# Fitting a minibinder to a poly-beta-hydroxybutyrate-responsive repressor

How can a small helical protein cover a surface that mixes exposed nonpolar groups with charged side chains? That is the problem posed by this site on a poly-beta-hydroxybutyrate-responsive repressor from Eubacteriales, where helices, strands and loops bring tyrosines, a leucine and a tryptophan close to arginines and acids.

Target sequence, possibly a single domain: MPEKKNCCCNSKGNKMEKFLEACLLLLLKKQCAHGYGLIEQLEPLGFSPDDMNLSTLYRTLRKMEEKDQVKSSWEAGGGGPKKRVYDITAQGIKDLEEWREIFEFRKKRIEKFLDLYEKQCD

Starting binder, 76 residues: GEEEELSNLRFFRLFMRMVQEFLQKREERRQRGEEEDEEEEEDLEDMEIAAYEYKHEENQEIMLRLVELLKEERQQ

Co-folded model of the target and the binder:
Amino acid sequence: MPEKKNCCCNSKGNKMEKFLEACLLLLLKKQCAHGYGLIEQLEPLGFSPDDMNLSTLYRTLRKMEEKDQVKSSWEAGGGGPKKRVYDITAQGIKDLEEWREIFEFRKKRIEKFLDLYEKQCD
Amino acid sequence: GEEEELSNLRFFRLFMRMVQEFLQKREERRQRGEEEDEEEEEDLEDMEIAAYEYKHEENQEIMLRLVELLKEERQQ
């Protein structure tokens, strides 16, 4: 159901892309990275490397750059072929902090749900 | 080592699925009588970025050649 404002989170794909976006911002805040390197780093966040949709990953990164959340450039691969490197921007850091606040709020609500569930099983 | 070979195989499989999805979308567009669009150009660029990240040099060359063929077919 909608949040306090224009919460029209009615698309399943939209929710997954939003979560992926937040995760990418988190990973890139720690260290700039290539897209492939991000796949393995996403695993602790619940994404399966064996089932990663590359189209979604690279499209999300491209859209994040269009929104000025990240920037990218080609770098030489140190004796190998060049790679696309992504780095978080100041806007991306601001957006990540907003995600942190949203997730903190959601965590508290999930905890309340689980507390009620456990009391019903008593 | 063995983990690197499995990781390279995984990426290659994911890349080929990416290509399959692209070809499916292109075929559906052509069946509707639509021309190529900006999304198709963006998808091709995304595939090229992905292809450059593959570490196994021989397969990377194959991936890049595939992307170039898809770009040439688009111009037809």

The binder's first helix lies against target Tyr36, Ile39, Met52 and Leu54. Its second crosses target Tyr58, Arg62 and Trp74, and its third reaches target Pro81. Each trial mutates the current lead, the best binder so far, and is compared with it. All structures and outcomes here come from computation, with no affinity measured.

## Trial 1

Binder Ile49, in the second helix, rests against target Tyr58, Trp74 and Arg84. What happens with glutamate in place of Ile49?

Prediction: The mutation is expected to hurt badly, and no reliable complex emerges. Losing nonpolar cover for two aromatic rings probably outweighs any attraction to the arginine in this setting.

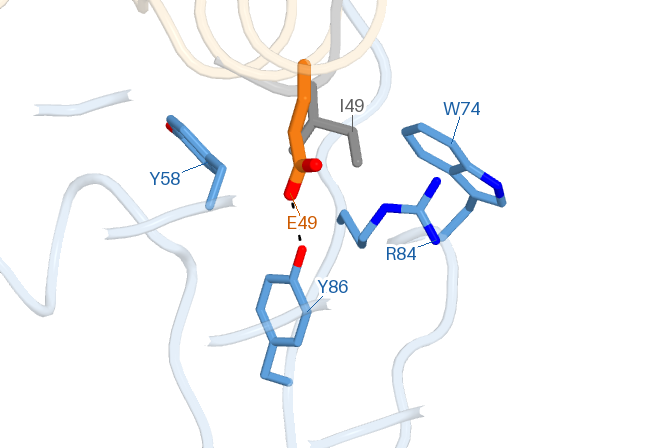
Glutamate in place of Ile49 near target Tyr58, Trp74 and Arg84, with the old side chain gray, the new one orange and target residues blue. These views use one predicted model apiece and draw its polar contacts as dashes; the text follows the consensus of the predictions, so the two can differ.

## Trial 2

Glu45, in the same helix, has no lasting contact with the target. Does aspartate in place of Glu45 matter?

Prediction: Predicted affinity is essentially unchanged, so glutamate stays. Aspartate keeps the charge and likewise finds no partner.

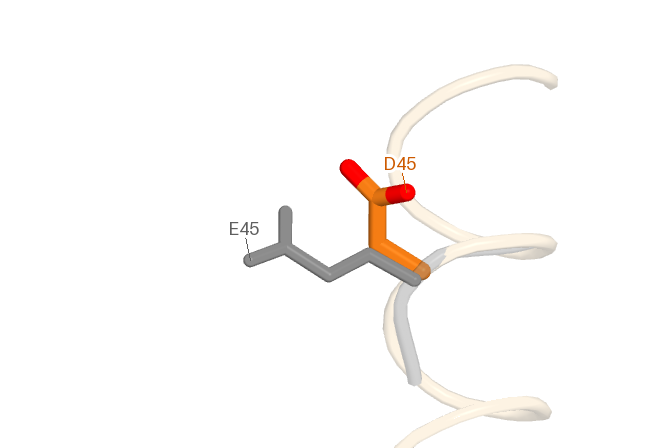
Aspartate in place of Glu45, with no target residue near enough to draw.

## Trial 3

Leu14, in the first helix, nestles against target Met52 and Leu54. What does phenylalanine in place of Leu14 do?

Prediction: It is predicted to impair binding severely, leaving the binder's placement uncertain. The ring is nonpolar too, but may be too broad and rigid for this spot.

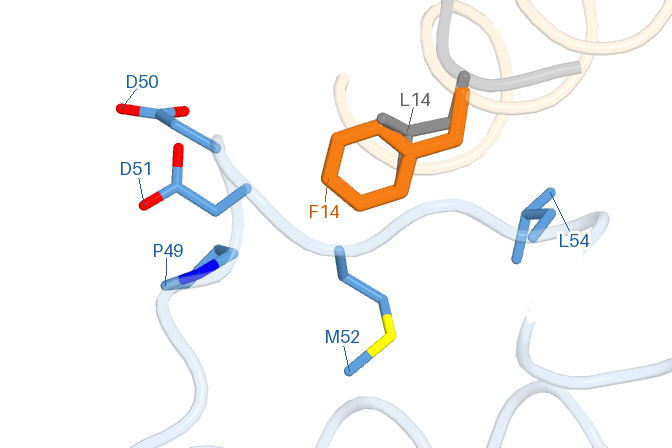
Phenylalanine in place of Leu14, beside target Met52 and Leu54.

## Trial 4

Binder Asp43 only grazes target Arg62. What follows from glutamine in place of Asp43?

Prediction: Little change in affinity is expected, and the mutation is not kept. Gln43 makes no consistent contact, suggesting that this peripheral charge contributes little.

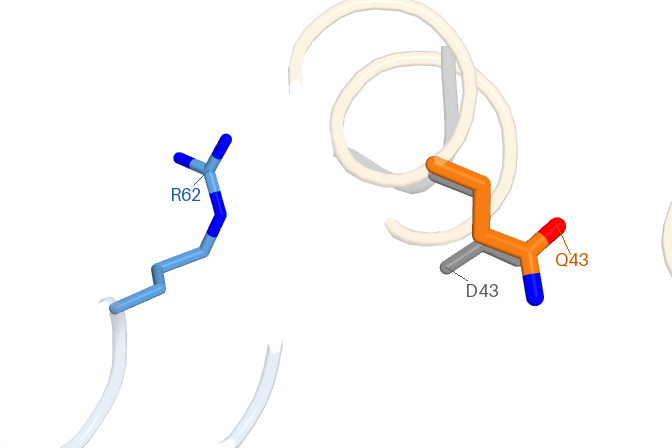
Glutamine in place of Asp43, near target Arg62.

## Trial 5

Four mutations come together: glutamine in place of Asp43, glutamate in place of Ile49, aspartate in place of Glu53 and serine in place of Tyr54. Asp43 skims target Arg62, and Ile49 contacts target Tyr58, Trp74 and Arg84. Glu53 hydrogen-bonds to target Tyr58 and the backbone of Gly35 and Tyr36, while loop residue Tyr54 has no regular partner. How does the set fare?

Prediction: Predicted affinity increases, and all four enter the current lead. Glu49 forms salt bridges with target Arg62 and Arg84, Asp53 retains the bond to Tyr58, Ser54 makes a backbone hydrogen bond with Lys83, and Gln43 brushes Arg59. No single mutation can take the credit. Since Glu49 alone fares so poorly, the changes at 53 and 54 may let the helix settle where that acid reaches both arginines.

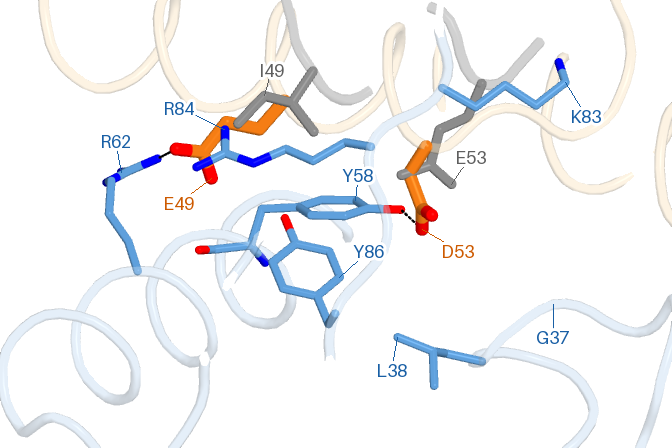
Aspartate in place of Glu53 and glutamate in place of Ile49, with target Tyr58, Arg62, Lys83 and Arg84.

## Trial 6

Binder Met18 contacts target Leu54 and Ala50 contacts target Tyr58, while Glu3 lightly touches target Tyr36, and Lys55 target Gly37 and Lys83. What results from asparagine in place of Glu3, isoleucine in place of Met18, glycine in place of Ala50 and isoleucine in place of Lys55?

Prediction: The combination is expected to hurt greatly and yields no dependable structure. Glycine could loosen the second helix and isoleucine could fit poorly at 18, but the causes cannot be separated.

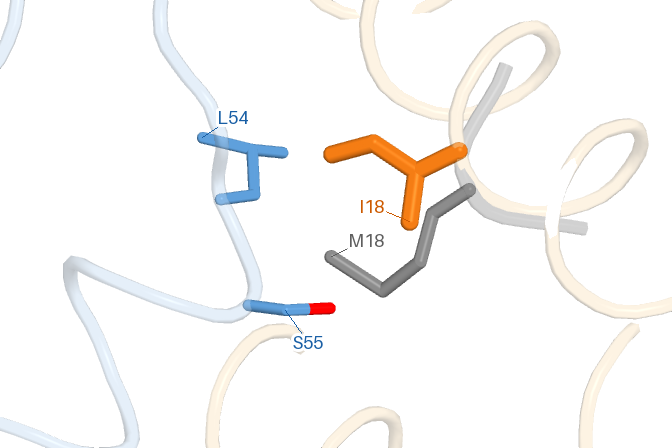
Isoleucine in place of Met18, laid onto the earlier design's pose, beside target Leu54 and Ser55.

## Trial 7

Lys55, in a binder loop, sits just within reach of target Gly37 and Lys83. What about asparagine in place of Lys55?

Prediction: Predicted affinity decreases. Asn55 meets target Tyr36 and hydrogen-bonds to Lys83, but binder Glu39 loses its salt bridge to target Arg59 and binder Tyr52 leaves target Lys82. Those losses may offset the local gain.

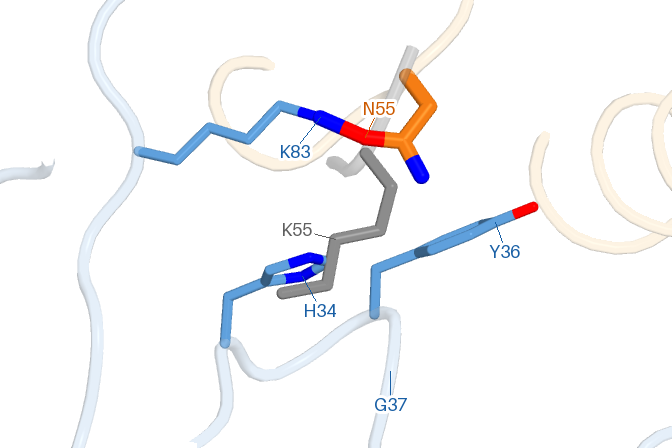
Asparagine in place of Lys55, near target Tyr36, Gly37 and Lys83.

## Trial 8

Asp46, in the second helix, touches target Ser55 and forms salt bridges with Arg59 and Arg62. What is the effect of isoleucine in place of Asp46?

Prediction: The mutation is predicted to improve binding and joins the current lead. Ile46 lies against target Tyr58, Arg59 and Arg62, while binder Phe11 and Met18 regain contact with target Tyr36 and Ser55. Arginine has a hydrocarbon stem, and covering it may be worth more than salt bridges that compete with water.

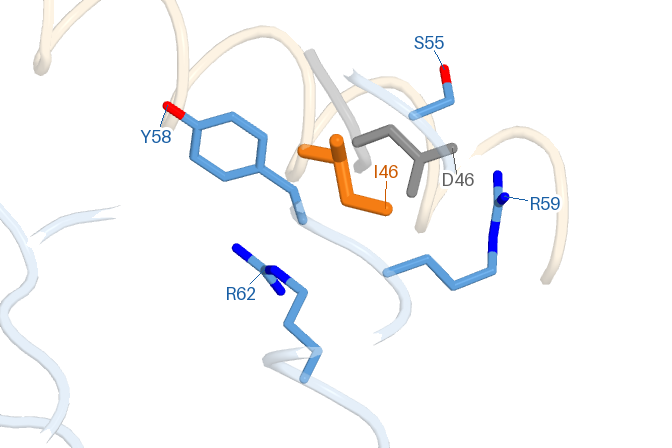
Isoleucine in place of Asp46, among target Ser55, Tyr58, Arg59 and Arg62.

## Trial 9

Binder Asp53 now touches target His34 and hydrogen-bonds to Tyr58 and the backbone of Gly35 and Tyr36. How does serine in place of Asp53 compare?

Prediction: Serine is expected to help and is carried forward. It gives up those hydrogen bonds and simply rests on target Tyr58. Binder Phe11 moves from target Tyr36 to Tyr58, and binder Tyr52 gains target Trp74 and Lys82. A small neutral residue may allow this packing while avoiding the cost of burying a charge.

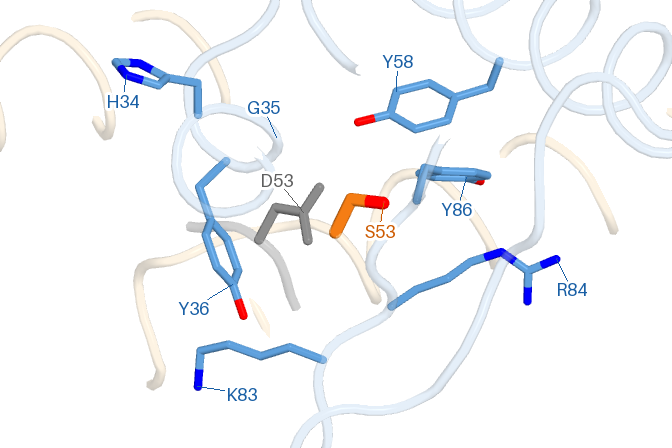
Serine in place of Asp53, near target His34, Gly35, Tyr36 and Tyr58.

## Trial 10

Binder Lys55 now hydrogen-bonds to the backbone of target Tyr36. What does asparagine in place of Lys55 do in this setting?

Prediction: Predicted affinity holds about level, and lysine remains. Asn55 bonds to target Lys83 instead, apparently an even trade. The difference from trial 7 suggests that its effect depends on the surrounding residues.

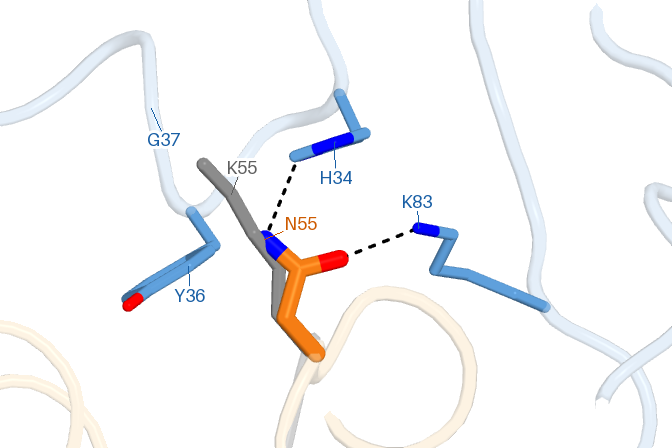
Asparagine in place of Lys55, with target Tyr36 and Lys83.

## Trial 11

Binder Leu14 contacts target Met52 and Leu54, and Ser53 contacts target Tyr58. In the third helix, Glu57 meets target Gly80, while Gln60 lies on target Pro81 and bonds to the backbone of Lys82. What comes of methionine in place of Leu14, alanine in place of Ser53, tyrosine in place of Glu57 and lysine in place of Gln60?

Prediction: Predicted affinity decreases sharply. Met14 adds contact with target Ile39, but Ala53 and Lys60 make only glancing contacts and Tyr57 none that persists. Binder Arg10 also loses its salt bridge to target Glu40. This trial alone cannot apportion the blame.

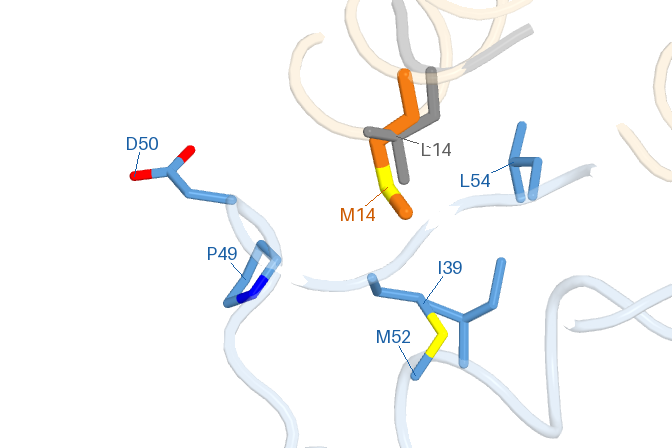
Methionine in place of Leu14, near target Ile39, Met52 and Leu54.

## Trial 12

Binder Tyr52 lies against target Trp74 and Lys82, and its backbone bonds to that of Arg84. What changes with alanine in place of Tyr52?

Prediction: Alanine is predicted to impair binding. It only skims target Pro81, Lys82 and Lys83, and the backbone bond disappears. The ring probably anchors this end of the helix across a gap that a methyl group cannot fill.

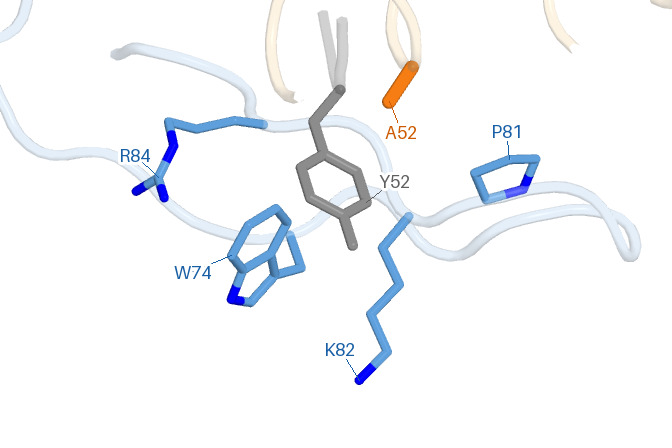
Alanine in place of Tyr52, with target Trp74, Pro81, Lys82 and Arg84.

## Trial 13

Glu72, late in the third helix, has no stable target contact. Does alanine in place of Glu72 make a difference?

Prediction: No appreciable change is expected, and glutamate stays. Alanine suits a helix and also remains off the interface.

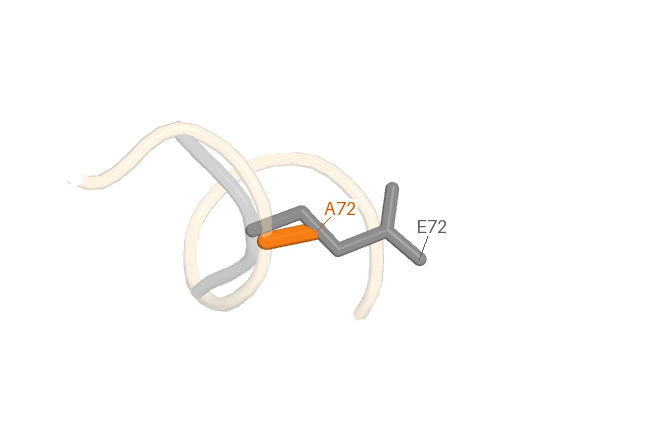
Alanine in place of Glu72, with no target residue close enough to show.

## Trial 14

Binder Glu42 makes marginal contact with target Arg62. How does leucine in place of Glu42 perform?

Prediction: Leucine is expected to hurt. It settles against target Arg59, but farther along the helix Tyr52 loses target Trp74 and its backbone bond to Arg84. A new contact at one end may pull the other out of position.

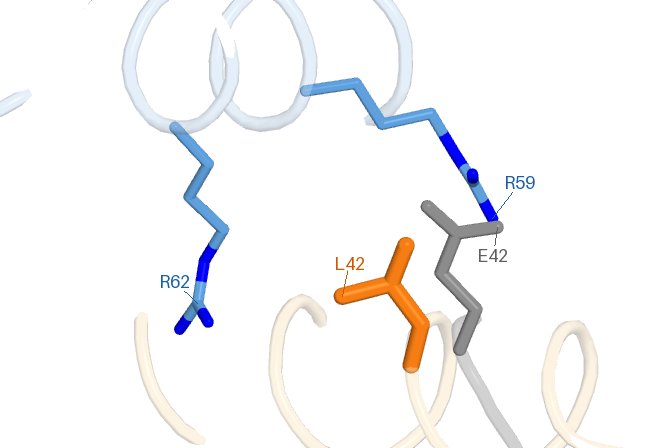
Leucine in place of Glu42, beside target Arg59 and Arg62.

## Trial 15

In the current lead, binder Ile46 rests on target Arg59. What happens with methionine in place of Ile46?

Prediction: Predicted affinity decreases steeply, although Met46 reaches target Tyr58, Arg59 and Arg62. Binder Phe11 leaves target Tyr58, Tyr52 leaves target Trp74, and Gln43 loses its hydrogen bond to target Arg59. The longer side chain may displace the helix.

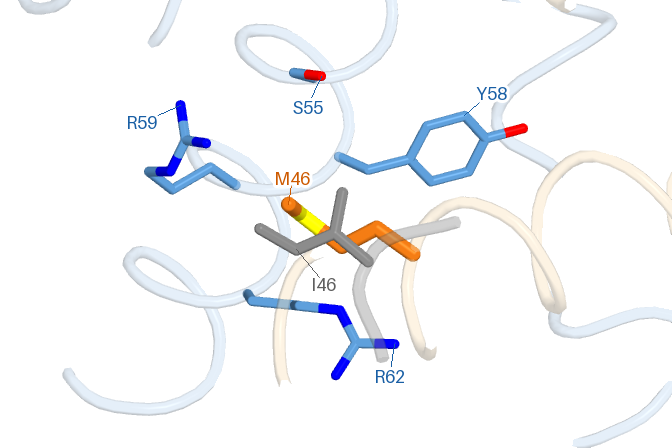
Methionine in place of Ile46, among target Tyr58, Arg59 and Arg62.

## Trial 16

Binder Leu14 still sits against target Met52 and Leu54. What does methionine in place of Leu14 do by itself?

Prediction: It is predicted to impair binding greatly, enough that it could account for trial 11. Met14 keeps target Leu54 but trades Met52 for Ile39 and Asn53, and binder Arg13 loses its bond to the backbone of target Asp50. Together with the phenylalanine result, this suggests that leucine's particular shape matters.

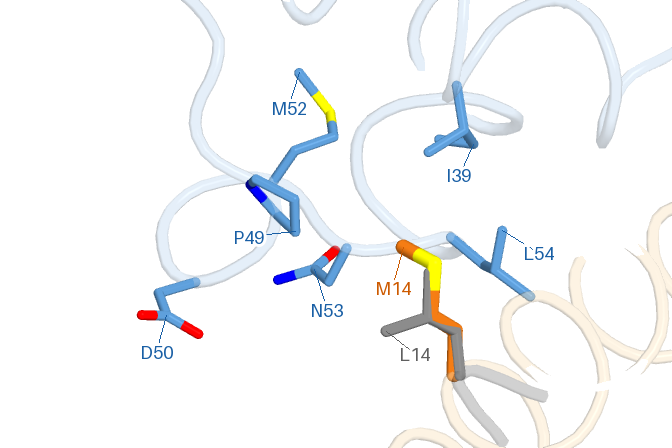
Methionine in place of Leu14, with target Ile39, Met52, Asn53 and Leu54.

## Trial 17

Met18, in the first helix, covers target Leu54 and Ser55. What follows from arginine in place of Met18?

Prediction: The mutation is expected to hurt severely, and the binder cannot be placed reliably. A charge pressed against leucine would probably shed water without gaining a compensating partner.

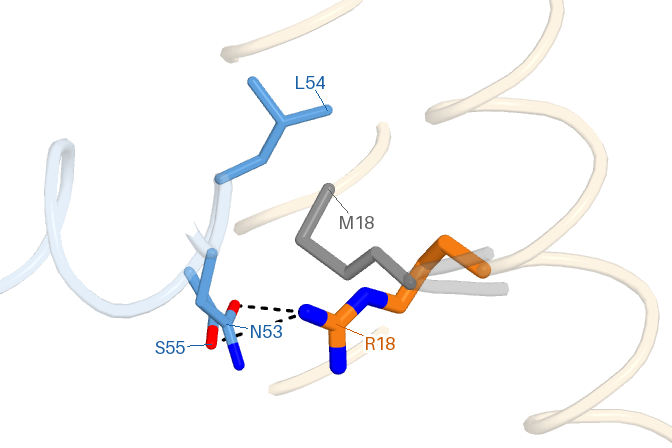
Arginine in place of Met18, near target Asn53, Leu54 and Ser55.

## Trial 18

Binder Ile46 lies along target Arg59. What is the effect of glutamine in place of Ile46?

Prediction: Predicted affinity decreases drastically, with no trustworthy complex to inspect. Glutamine is long and flexible like methionine, and probably offers neither isoleucine's compact packing nor aspartate's charge pairing.

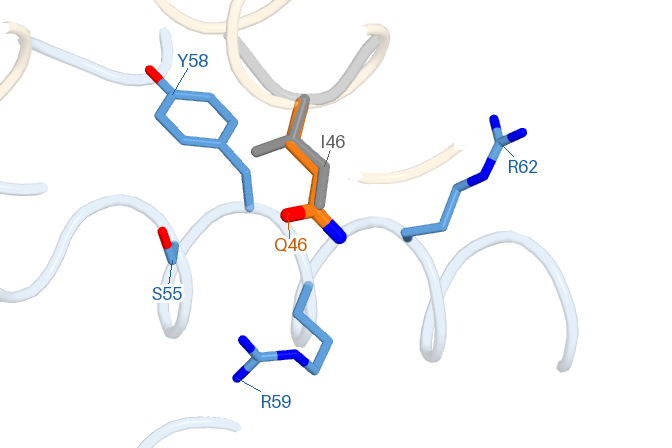
Glutamine in place of Ile46, with target Ser55, Tyr58, Arg59 and Arg62.

## The resulting binder

The best design is the one from trial 9, carrying Gln43, Ile46, Glu49, Ser53 and Ser54. Its interface is modelled with confidence, and it is predicted to bind far better than the start.

Final sequence: GEEEELSNLRFFRLFMRMVQEFLQKREERRQRGEEEDEEEEEQLEIMEEAAYSSKHEENQEIMLRLVELLKEERQQ

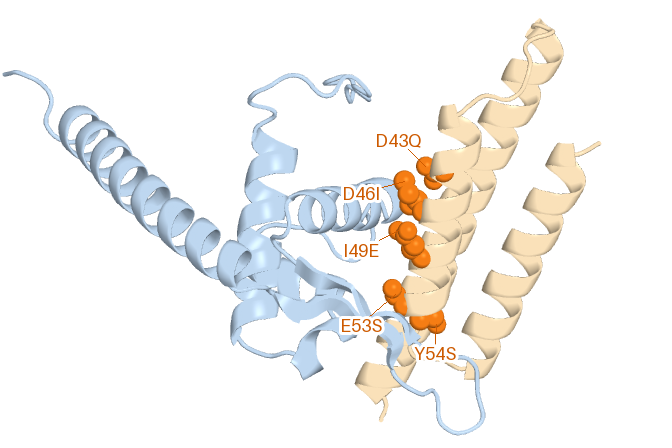
The final complex, with the target pale blue, the binder pale orange and side chains that differ from the start as orange spheres.

## What this target wants

On the binder's first helix, the predictions favor a nonpolar face of Phe11, Leu14 and Met18 over target Leu54 and its neighbors. Binder Arg10 and Arg13 flank it, pairing with target Glu40 and Asp50, though neither is tested by mutation.

On the second helix, they favor compact isoleucine at 46 against target Arg59, small neutral serine at 53 against Tyr58, and tyrosine at 52 against Trp74 and Lys82. Glutamate at 49 bridges target Arg62 and Arg84, but is favored only alongside the other changes of trial 5.

The predictions argue against phenylalanine or methionine at 14, arginine at 18, leucine at 42, long flexible side chains at 46 and removal of the ring at 52. Extra contacts at one position often accompany losses elsewhere, so each mutation is best judged by how the whole binder sits.